Designing a minibinder against a dienelactone hydrolase family protein

The target, from Flavobacteriaceae, has this sequence: MAERLVILSDMLGSKSGLWITSYLGYLQQYYDIVYYDSQQLANIDVPIKTLENIEAAFMEGGIDTAVAHLLKKEDVSSHYLTFCAGGNIAWKAGRMGLPMKSLTAVSPLDLSAQTDMPDCPVKLVYGANDHYLRPSDEWIARLAVPTEVIPGFGHQLYSDEKIIQKICKDLLDSLLNRQYQKL

The starting binder has this one: MKTERQKRAENYKRIYKLHKRVEKKYGDDDEIFDTIEDALEDYIYKKSDEAYQNIIKILEKLLQ

Here is the predicted structure of the unmutated complex.
Amino acid sequence: MAERLVILSDMLGSKSGLWITSYLGYLQQYYDIVYYDSQQLANIDVPIKTLENIEAAFMEGGIDTAVAHLLKKEDVSSHYLTFCAGGNIAWKAGRMGLPMKSLTAVSPLDLSAQTDMPDCPVKLVYGANDHYLRPSDEWIARLAVPTEVIPGFGHQLYSDEKIIQKICKDLLDSLLNRQYQKL
Amino acid sequence: MKTERQKRAENYKRIYKLHKRVEKKYGDDDEIFDTIEDALEDYIYKKSDEAYQNIIKILEKLLQ
Repeated sequence: MAERLVILSDMLGSKSGLWITSYLGYLQQYYDIVYYDSQQLANIDVPIKTLENIEAAFMEGGIDTAVAHLLKKEDVSSHYLTFCAGGNIAWKAGRMGLPMKSLTAVSPLDLSAQTDMPDCPVKLVYGANDHYLRPSDEWIARLAVPTEVIPGFGHQLYSDEKIIQKICKDLLDSLLNRQYQKL
Repeated sequence: MKTERQKRAENYKRIYKLHKRVEKKYGDDDEIFDTIEDALEDYIYKKSDEAYQNIIKILEKLLQ
């Protein structure tokens, strides 16, 4: 049986899905993949669909709604790959009992309110130019959370083909090394 | 013989290539890309051959 990978989209969900097919092209043969559109999971419904309004909706209850839905939908320990708001959903769900084998969160929204790690290996990935959303050095050190900062990229680095290739390679390397080490 | 996961991986690579060609041809036509993205999400959720053929049909028609 292939390992399970759950993917949580960014704030735009299906409407930003052009880059998601590149991830799926690299990963689909190595994982049983389940995908969630984070807006659908969070029941996002804003009258004027600007990024500011969508982000506010996530932060003003949407993340909590998505966490509740995810906990109902997922009961098998799985690997998680998440983007933007998807990372906030998975982190908080993990703190509330979502069974995760690992979490790779690319450009999550503000995590400063989180005081404890989920009970799994976590890796954060940010672009160096994502200045407003990157956690402080103090927060990172306090939680001892592995964090990679990639020069030359901003918040949307996960849509760049070179970054997609890097993230997918790192996921597959970690998966194969973990399985090899346990033999 | 290819596994189902290998076939789906190849299907996503083909979708990606065709999708990029449609982006080059049509630019920022929101209605066209909304249709493509709805069909893509349908395939991602269903993983069926029918949903795959539907998105391929849409993309290939746009490239005629």

Two binder helices lie against a mostly helical site. The first follows target residues Leu18 to Gln29, and the second reaches target Ser14, Lys15 and the strand carrying Tyr35. All structures and outcomes here are computational predictions, not measurements. Each variant is built on, and compared with, the best design so far, called the template.

Compared with the template, does Leu40 to Asn improve predicted binding? No, it declines sharply. Leu40, on the second helix, rests against target Thr21, and with Asn the binder has no reliable placement. A polar amide probably cannot replace that nonpolar packing.

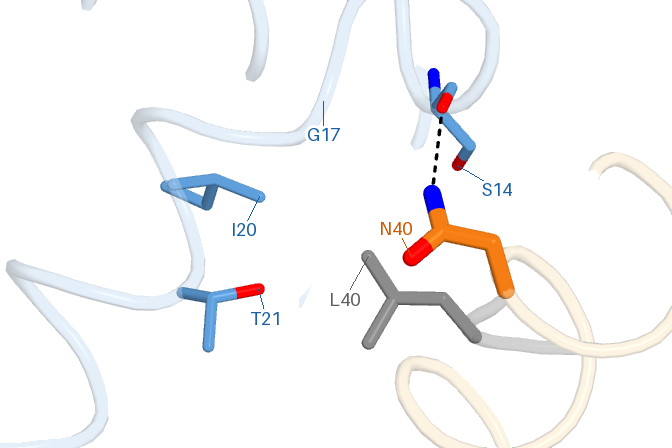
Leu40 to Asn near target Gly17 and Thr21, with the old side chain gray, the new one orange and target residues blue. In every panel, a dashed line is a polar contact in that particular model; the text counts only contacts that most of the models share.

What is the likely effect of Arg5 to Asn, Tyr12 to Trp and Glu37 to His? Likely a large loss in binding. In the template, Arg5 forms a salt bridge with target Asp32, Tyr12 lies across target Thr21, Leu24 and Gln28, and Glu37 touches target Lys15. The variant has no dependable pose, and the blame cannot be divided.

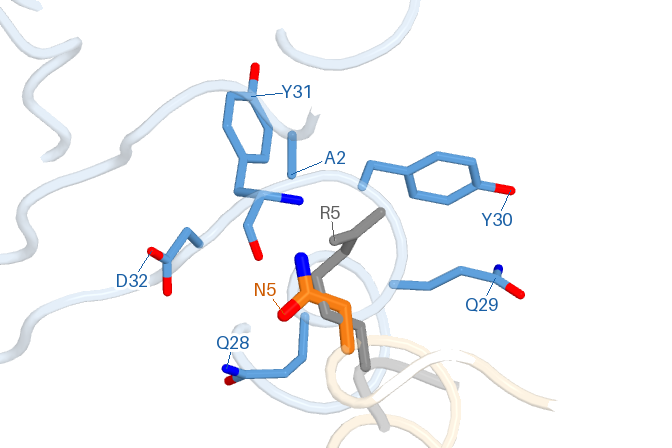
Arg5 to Asn near target Gln29 and Asp32.

Do Arg5 to Leu, Tyr12 to Leu and Asp34 to Gln leave binding intact? No, they are predicted to impair it severely, leaving the pose uncertain. They remove an aromatic ring and the charges that pair with target Asp32 and Lys15, and any of these could matter.

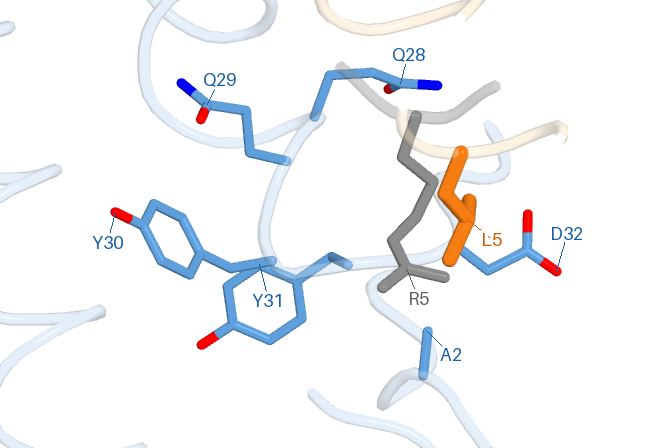
Arg5 to Leu near target Gln29 and Asp32.

Do Arg8 to Gln, His19 to Met and Glu37 to Asn undermine what the template does well? No, predicted binding improves, and this becomes the template. Gln8 adds a hydrogen bond to target Gln28, and Met19 extends packing from target Leu18 to Gly17. Asn37 trades contact with target Lys15 for a hydrogen bond to the target's Ser14 backbone. Together these seem to outweigh losses that include binder Asp38's salt bridge to Lys15.

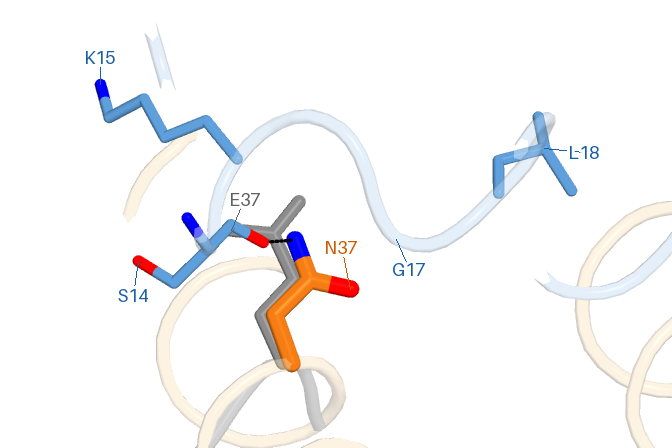
Glu37 to Asn near target Ser14 and Lys15.

Do Gln6 to His, Asn37 to Ile and Ile44 to Pro bring about stronger binding? No, predicted binding weakens greatly, with no clear pose. The original residues touch target Gln29, Ser14, and Leu24 and Tyr35, respectively. Ile has no side-chain hydrogen bonding, and proline may distort the second helix.

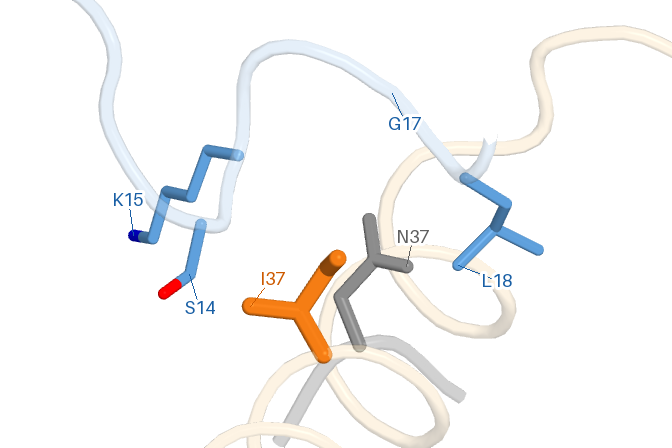
Asn37 to Ile near target Ser14 and Lys15.

Do Tyr16 to Thr, Glu23 to Asp and Asp34 to Tyr favor or disfavor binding? The prediction strongly disfavors them. Tyr16 covers target Leu18 and Ser22 and hydrogen bonds to target Glu161, whereas the shorter Thr bonds only to target Thr21. Asp23 gains contact with Leu18 and Tyr34 with target Ser14, apparently too little to compensate.

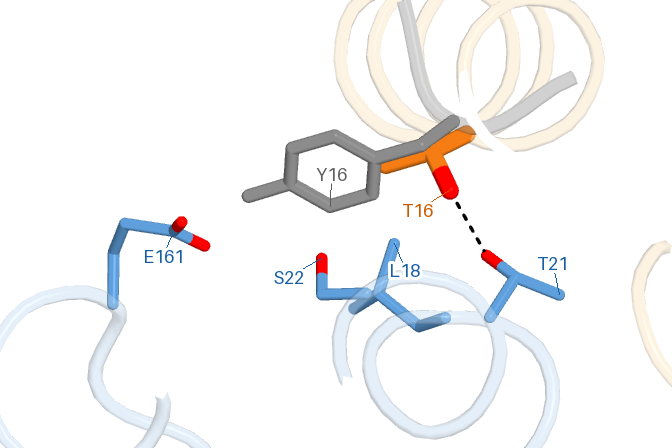
Tyr16 to Thr near target Leu18, Thr21, Ser22 and Glu161.

Does Glu41 to Leu improve on the template? Yes, predicted binding improves, and the mutation is kept. Glu41 hydrogen bonds to target Gln40 but sits close to the like charge of target Asp37. Leu packs against target Ser14 and Tyr35, while binder Tyr45 picks up a bond to Gln40. Relieved repulsion and added packing probably both help.

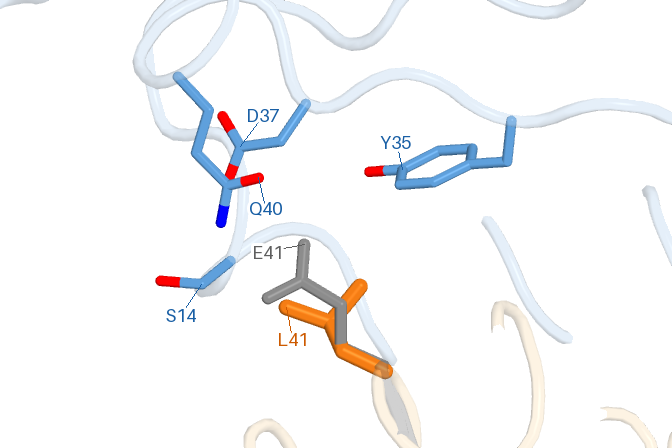
Glu41 to Leu near target Ser14, Tyr35, Asp37 and Gln40.

What are Met19 to His, Asn37 to Asp and Leu41 to Gly likely to do? Likely cause a steep loss in binding, with no trustworthy pose. His replaces a nonpolar partner of target Leu18, and Asp puts a charge beside target Ser14. Gly removes the side chain touching target Tyr35 and may loosen the helix.

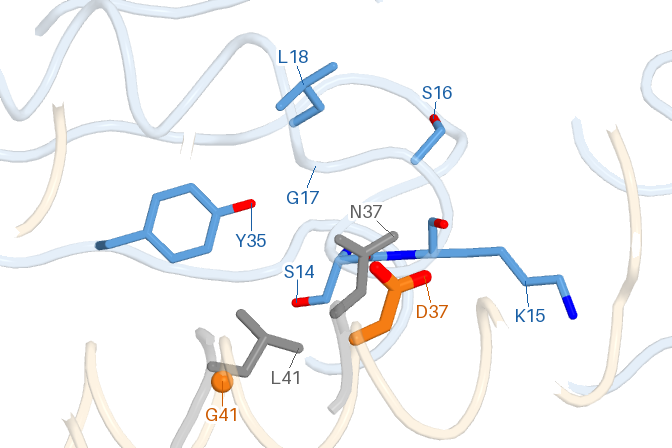
Asn37 to Asp and Leu41 to Gly near target Ser14, Lys15 and Tyr35.

Does binding survive Lys13 to Gln, Tyr16 to Lys and Leu40 to Tyr? No, it is predicted to suffer badly, and the binder's placement is unresolved. Lys13 and Leu40 lie against target Gly25 and Gly17. Tyr40 may be too bulky there, while Lys16 lacks the ring that covers target Leu18, Thr21 and Ser22.

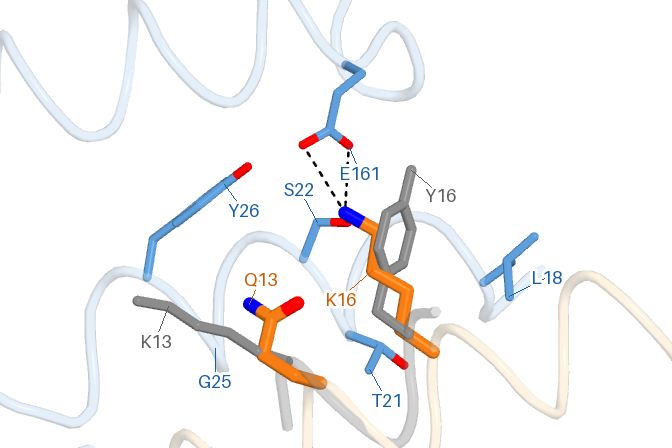
Tyr16 to Lys and Lys13 to Gln near target Leu18, Ser22, Gly25 and Glu161.

Do Glu23 to Asp, Asp34 to Glu and Leu40 to Lys undermine the template? Yes, predicted binding falls a long way. Asp23 meets target Leu18, Glu34 pairs with target Lys15, and Lys40 hydrogen bonds to the target's Gly17 backbone. However, binder Lys20, Asn37 and Tyr45 each lose a contact, and burying a charge in place of Leu40 may be costly.

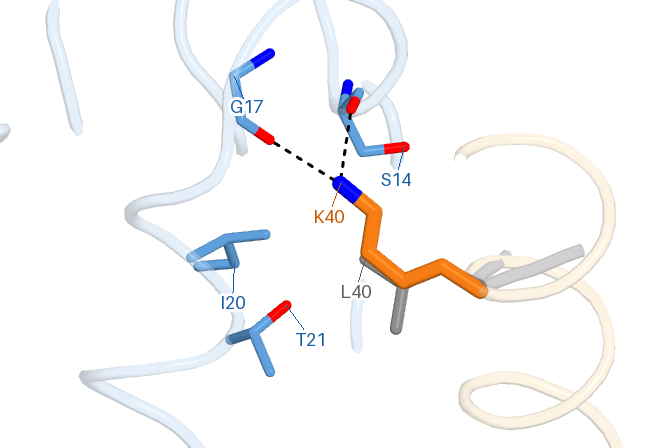
Leu40 to Lys near target Gly17 and Thr21.

Does Tyr12 to Ile strengthen binding? No, the model shows a drastic weakening and no settled pose. Tyr12, on the first helix, spans target Thr21, Leu24 and Gln28, a surface that the shorter, branched Ile probably cannot cover.

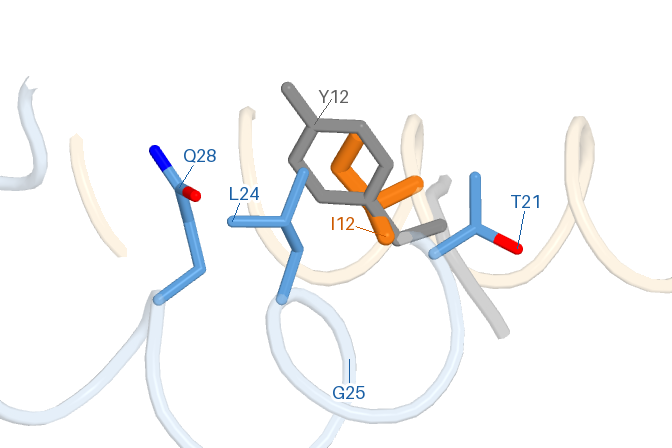
Tyr12 to Ile near target Thr21, Leu24 and Gln28.

Is binding favored or disfavored by Gln8 to Leu, Lys13 to Arg and Glu23 to Gln? It is predicted to be favored, and all three enter the template. Leu8 keeps the packing on target Gln28 without the hydrogen bond. Arg13 adds a bond to the target's Gly25 backbone, and position 23 still only grazes target Leu18. The new bond may help, but no variant isolates it.

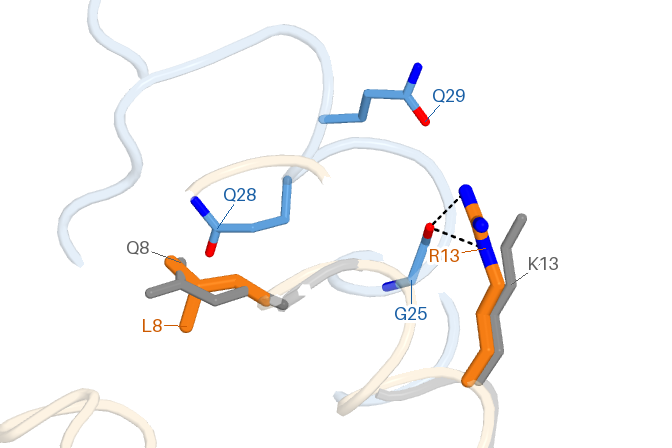
Lys13 to Arg and Gln8 to Leu near target Gly25 and Gln28.

Do Leu8 to Met, Asn37 to Pro and Leu41 to Ala improve on the template? No, predicted binding declines heavily. Met8 still touches target Gln28, but Pro37 loses the hydrogen bonds to the backbone of target Ser14 and Lys15, and Ala41 falls short of target Tyr35. The second helix probably loses much of its grip.

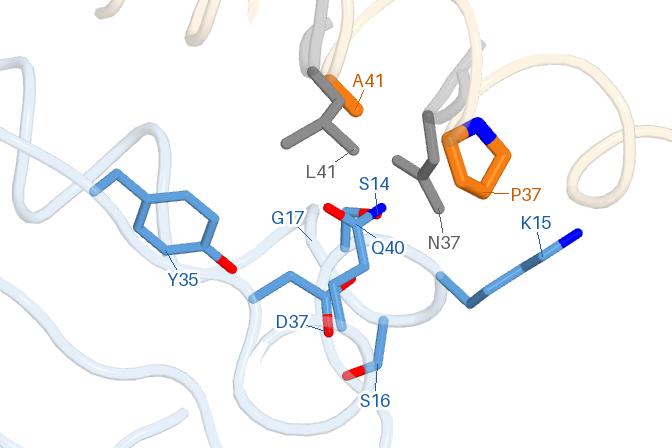
Asn37 to Pro and Leu41 to Ala near target Ser14, Lys15 and Tyr35.

What is the likely effect of Asp34 to Glu alone? Likely no real change in binding, so the template stays. Asp34 here forms a salt bridge with target Lys15, while Glu makes no lasting contact, suggesting that this bridge contributes little.

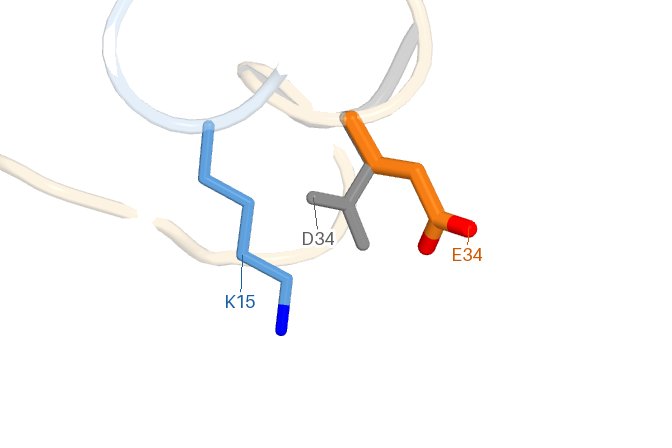
Asp34 to Glu near target Lys15.

Do Arg5 to Gln, Gln23 to Phe and Leu40 to Ile leave binding intact? No, a major loss is predicted. Gln5 bonds to the backbone of target Gln28 and Tyr31 but gives up the salt bridge to target Asp32. Ile40 leaves target Gly17 and just brushes target Thr21. Phe23 gains packing on target Leu18, seemingly not enough to offset these changes.

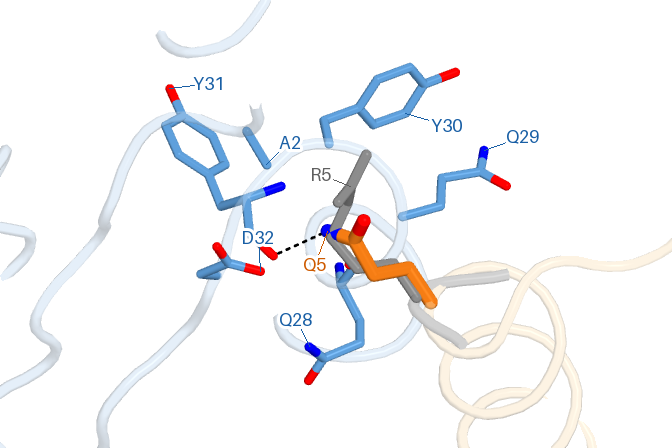
Arg5 to Gln near target Gln28, Tyr31 and Asp32.

Do Ile15 to Ser, Met19 to Ile and Tyr45 to Trp undermine the template? Yes, predicted binding drops. Ile19 adds target Thr21 to its contact with target Leu18, but Ser15 nearly loses touch with Thr21, and Trp45 keeps neither of Tyr45's contacts with target Tyr35 and Gln40. Those losses may outweigh new contacts elsewhere.

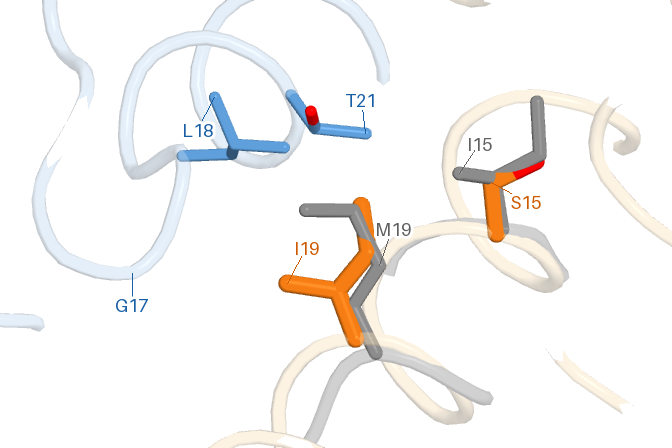
Met19 to Ile and Ile15 to Ser near target Leu18 and Thr21.

Does Asn37 to His bring about stronger binding? No, predicted binding weakens. Asn bonds to the backbone of target Ser14 and Lys15, while His shifts to target Gly13 and Ser14. The small amide may fit better, though the contacts alone do not explain the difference.

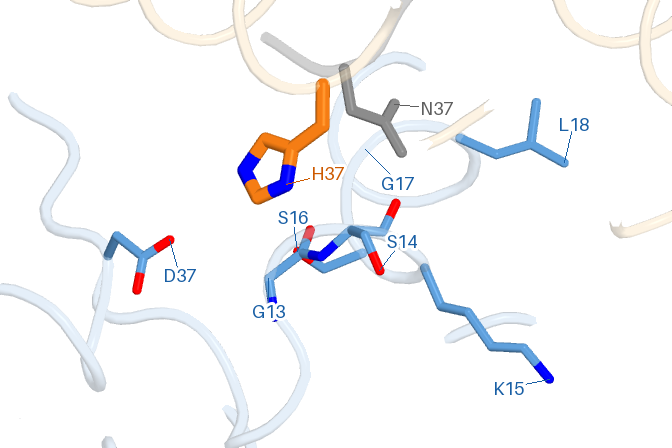
Asn37 to His near target Gly13, Ser14 and Lys15.

Do Leu8 to Phe, Tyr12 to Val and Leu40 to Phe favor or disfavor binding? They strongly disfavor it in the prediction, which yields no convincing pose. Rings replace the leucines touching target Gln28 and Gly17 and may crowd them, while Val12 is probably too small to span target Thr21, Leu24 and Gln28.

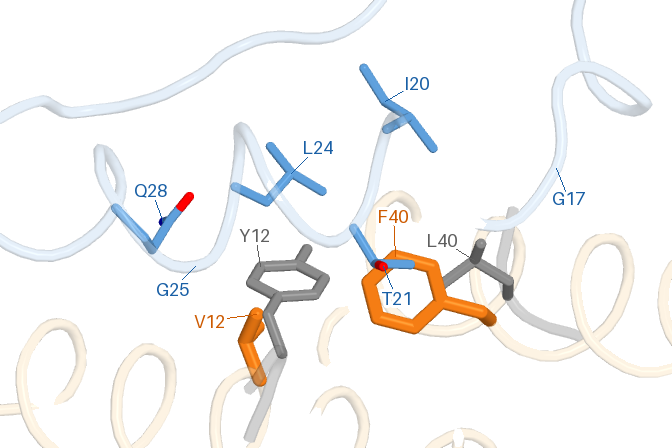
Tyr12 to Val and Leu40 to Phe near target Gly17, Thr21, Leu24 and Gln28.

The best design overall carries Leu8, Arg13, Met19, Gln23, Asn37 and Leu41. It is predicted to bind far better than the start, with a confidently modelled interface, and its sequence is: MKTERQKLAENYRRIYKLMKRVQKKYGDDDEIFDTINDALLDYIYKKSDEAYQNIIKILEKLLQ

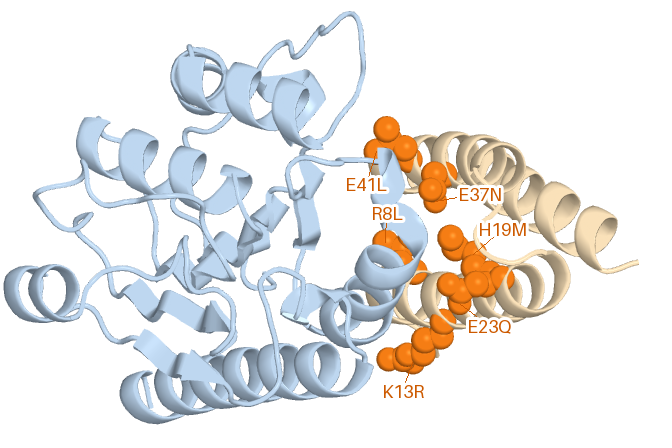
The final complex, with the target pale blue, the binder pale orange and side chains that differ from the start as orange spheres.

What does this target want from a binder? Single mutations give the clearest evidence. The predictions favor Tyr12 across the target helix, Leu40 against target Gly17, a small amide at 37 for the target backbone around Ser14, and nonpolar Leu41 beside target Tyr35. Combined mutations suggest keeping Arg5 for target Asp32, Tyr16 over target Leu18 and Ser22, and Ile44 and Tyr45 on Tyr35. Leu8, Arg13 and Met19 belong to improved variants without individual proof, while position 34 accepts either Asp or Glu.

The predictions argue against an acid at binder position 41, near target Asp37, and against replacing Tyr12 or Leu40, since every variant that does so fares far worse. Proline or glycine at the second helix's contacts also looks risky, and an added hydrogen bond or salt bridge is no guarantee of a predicted gain.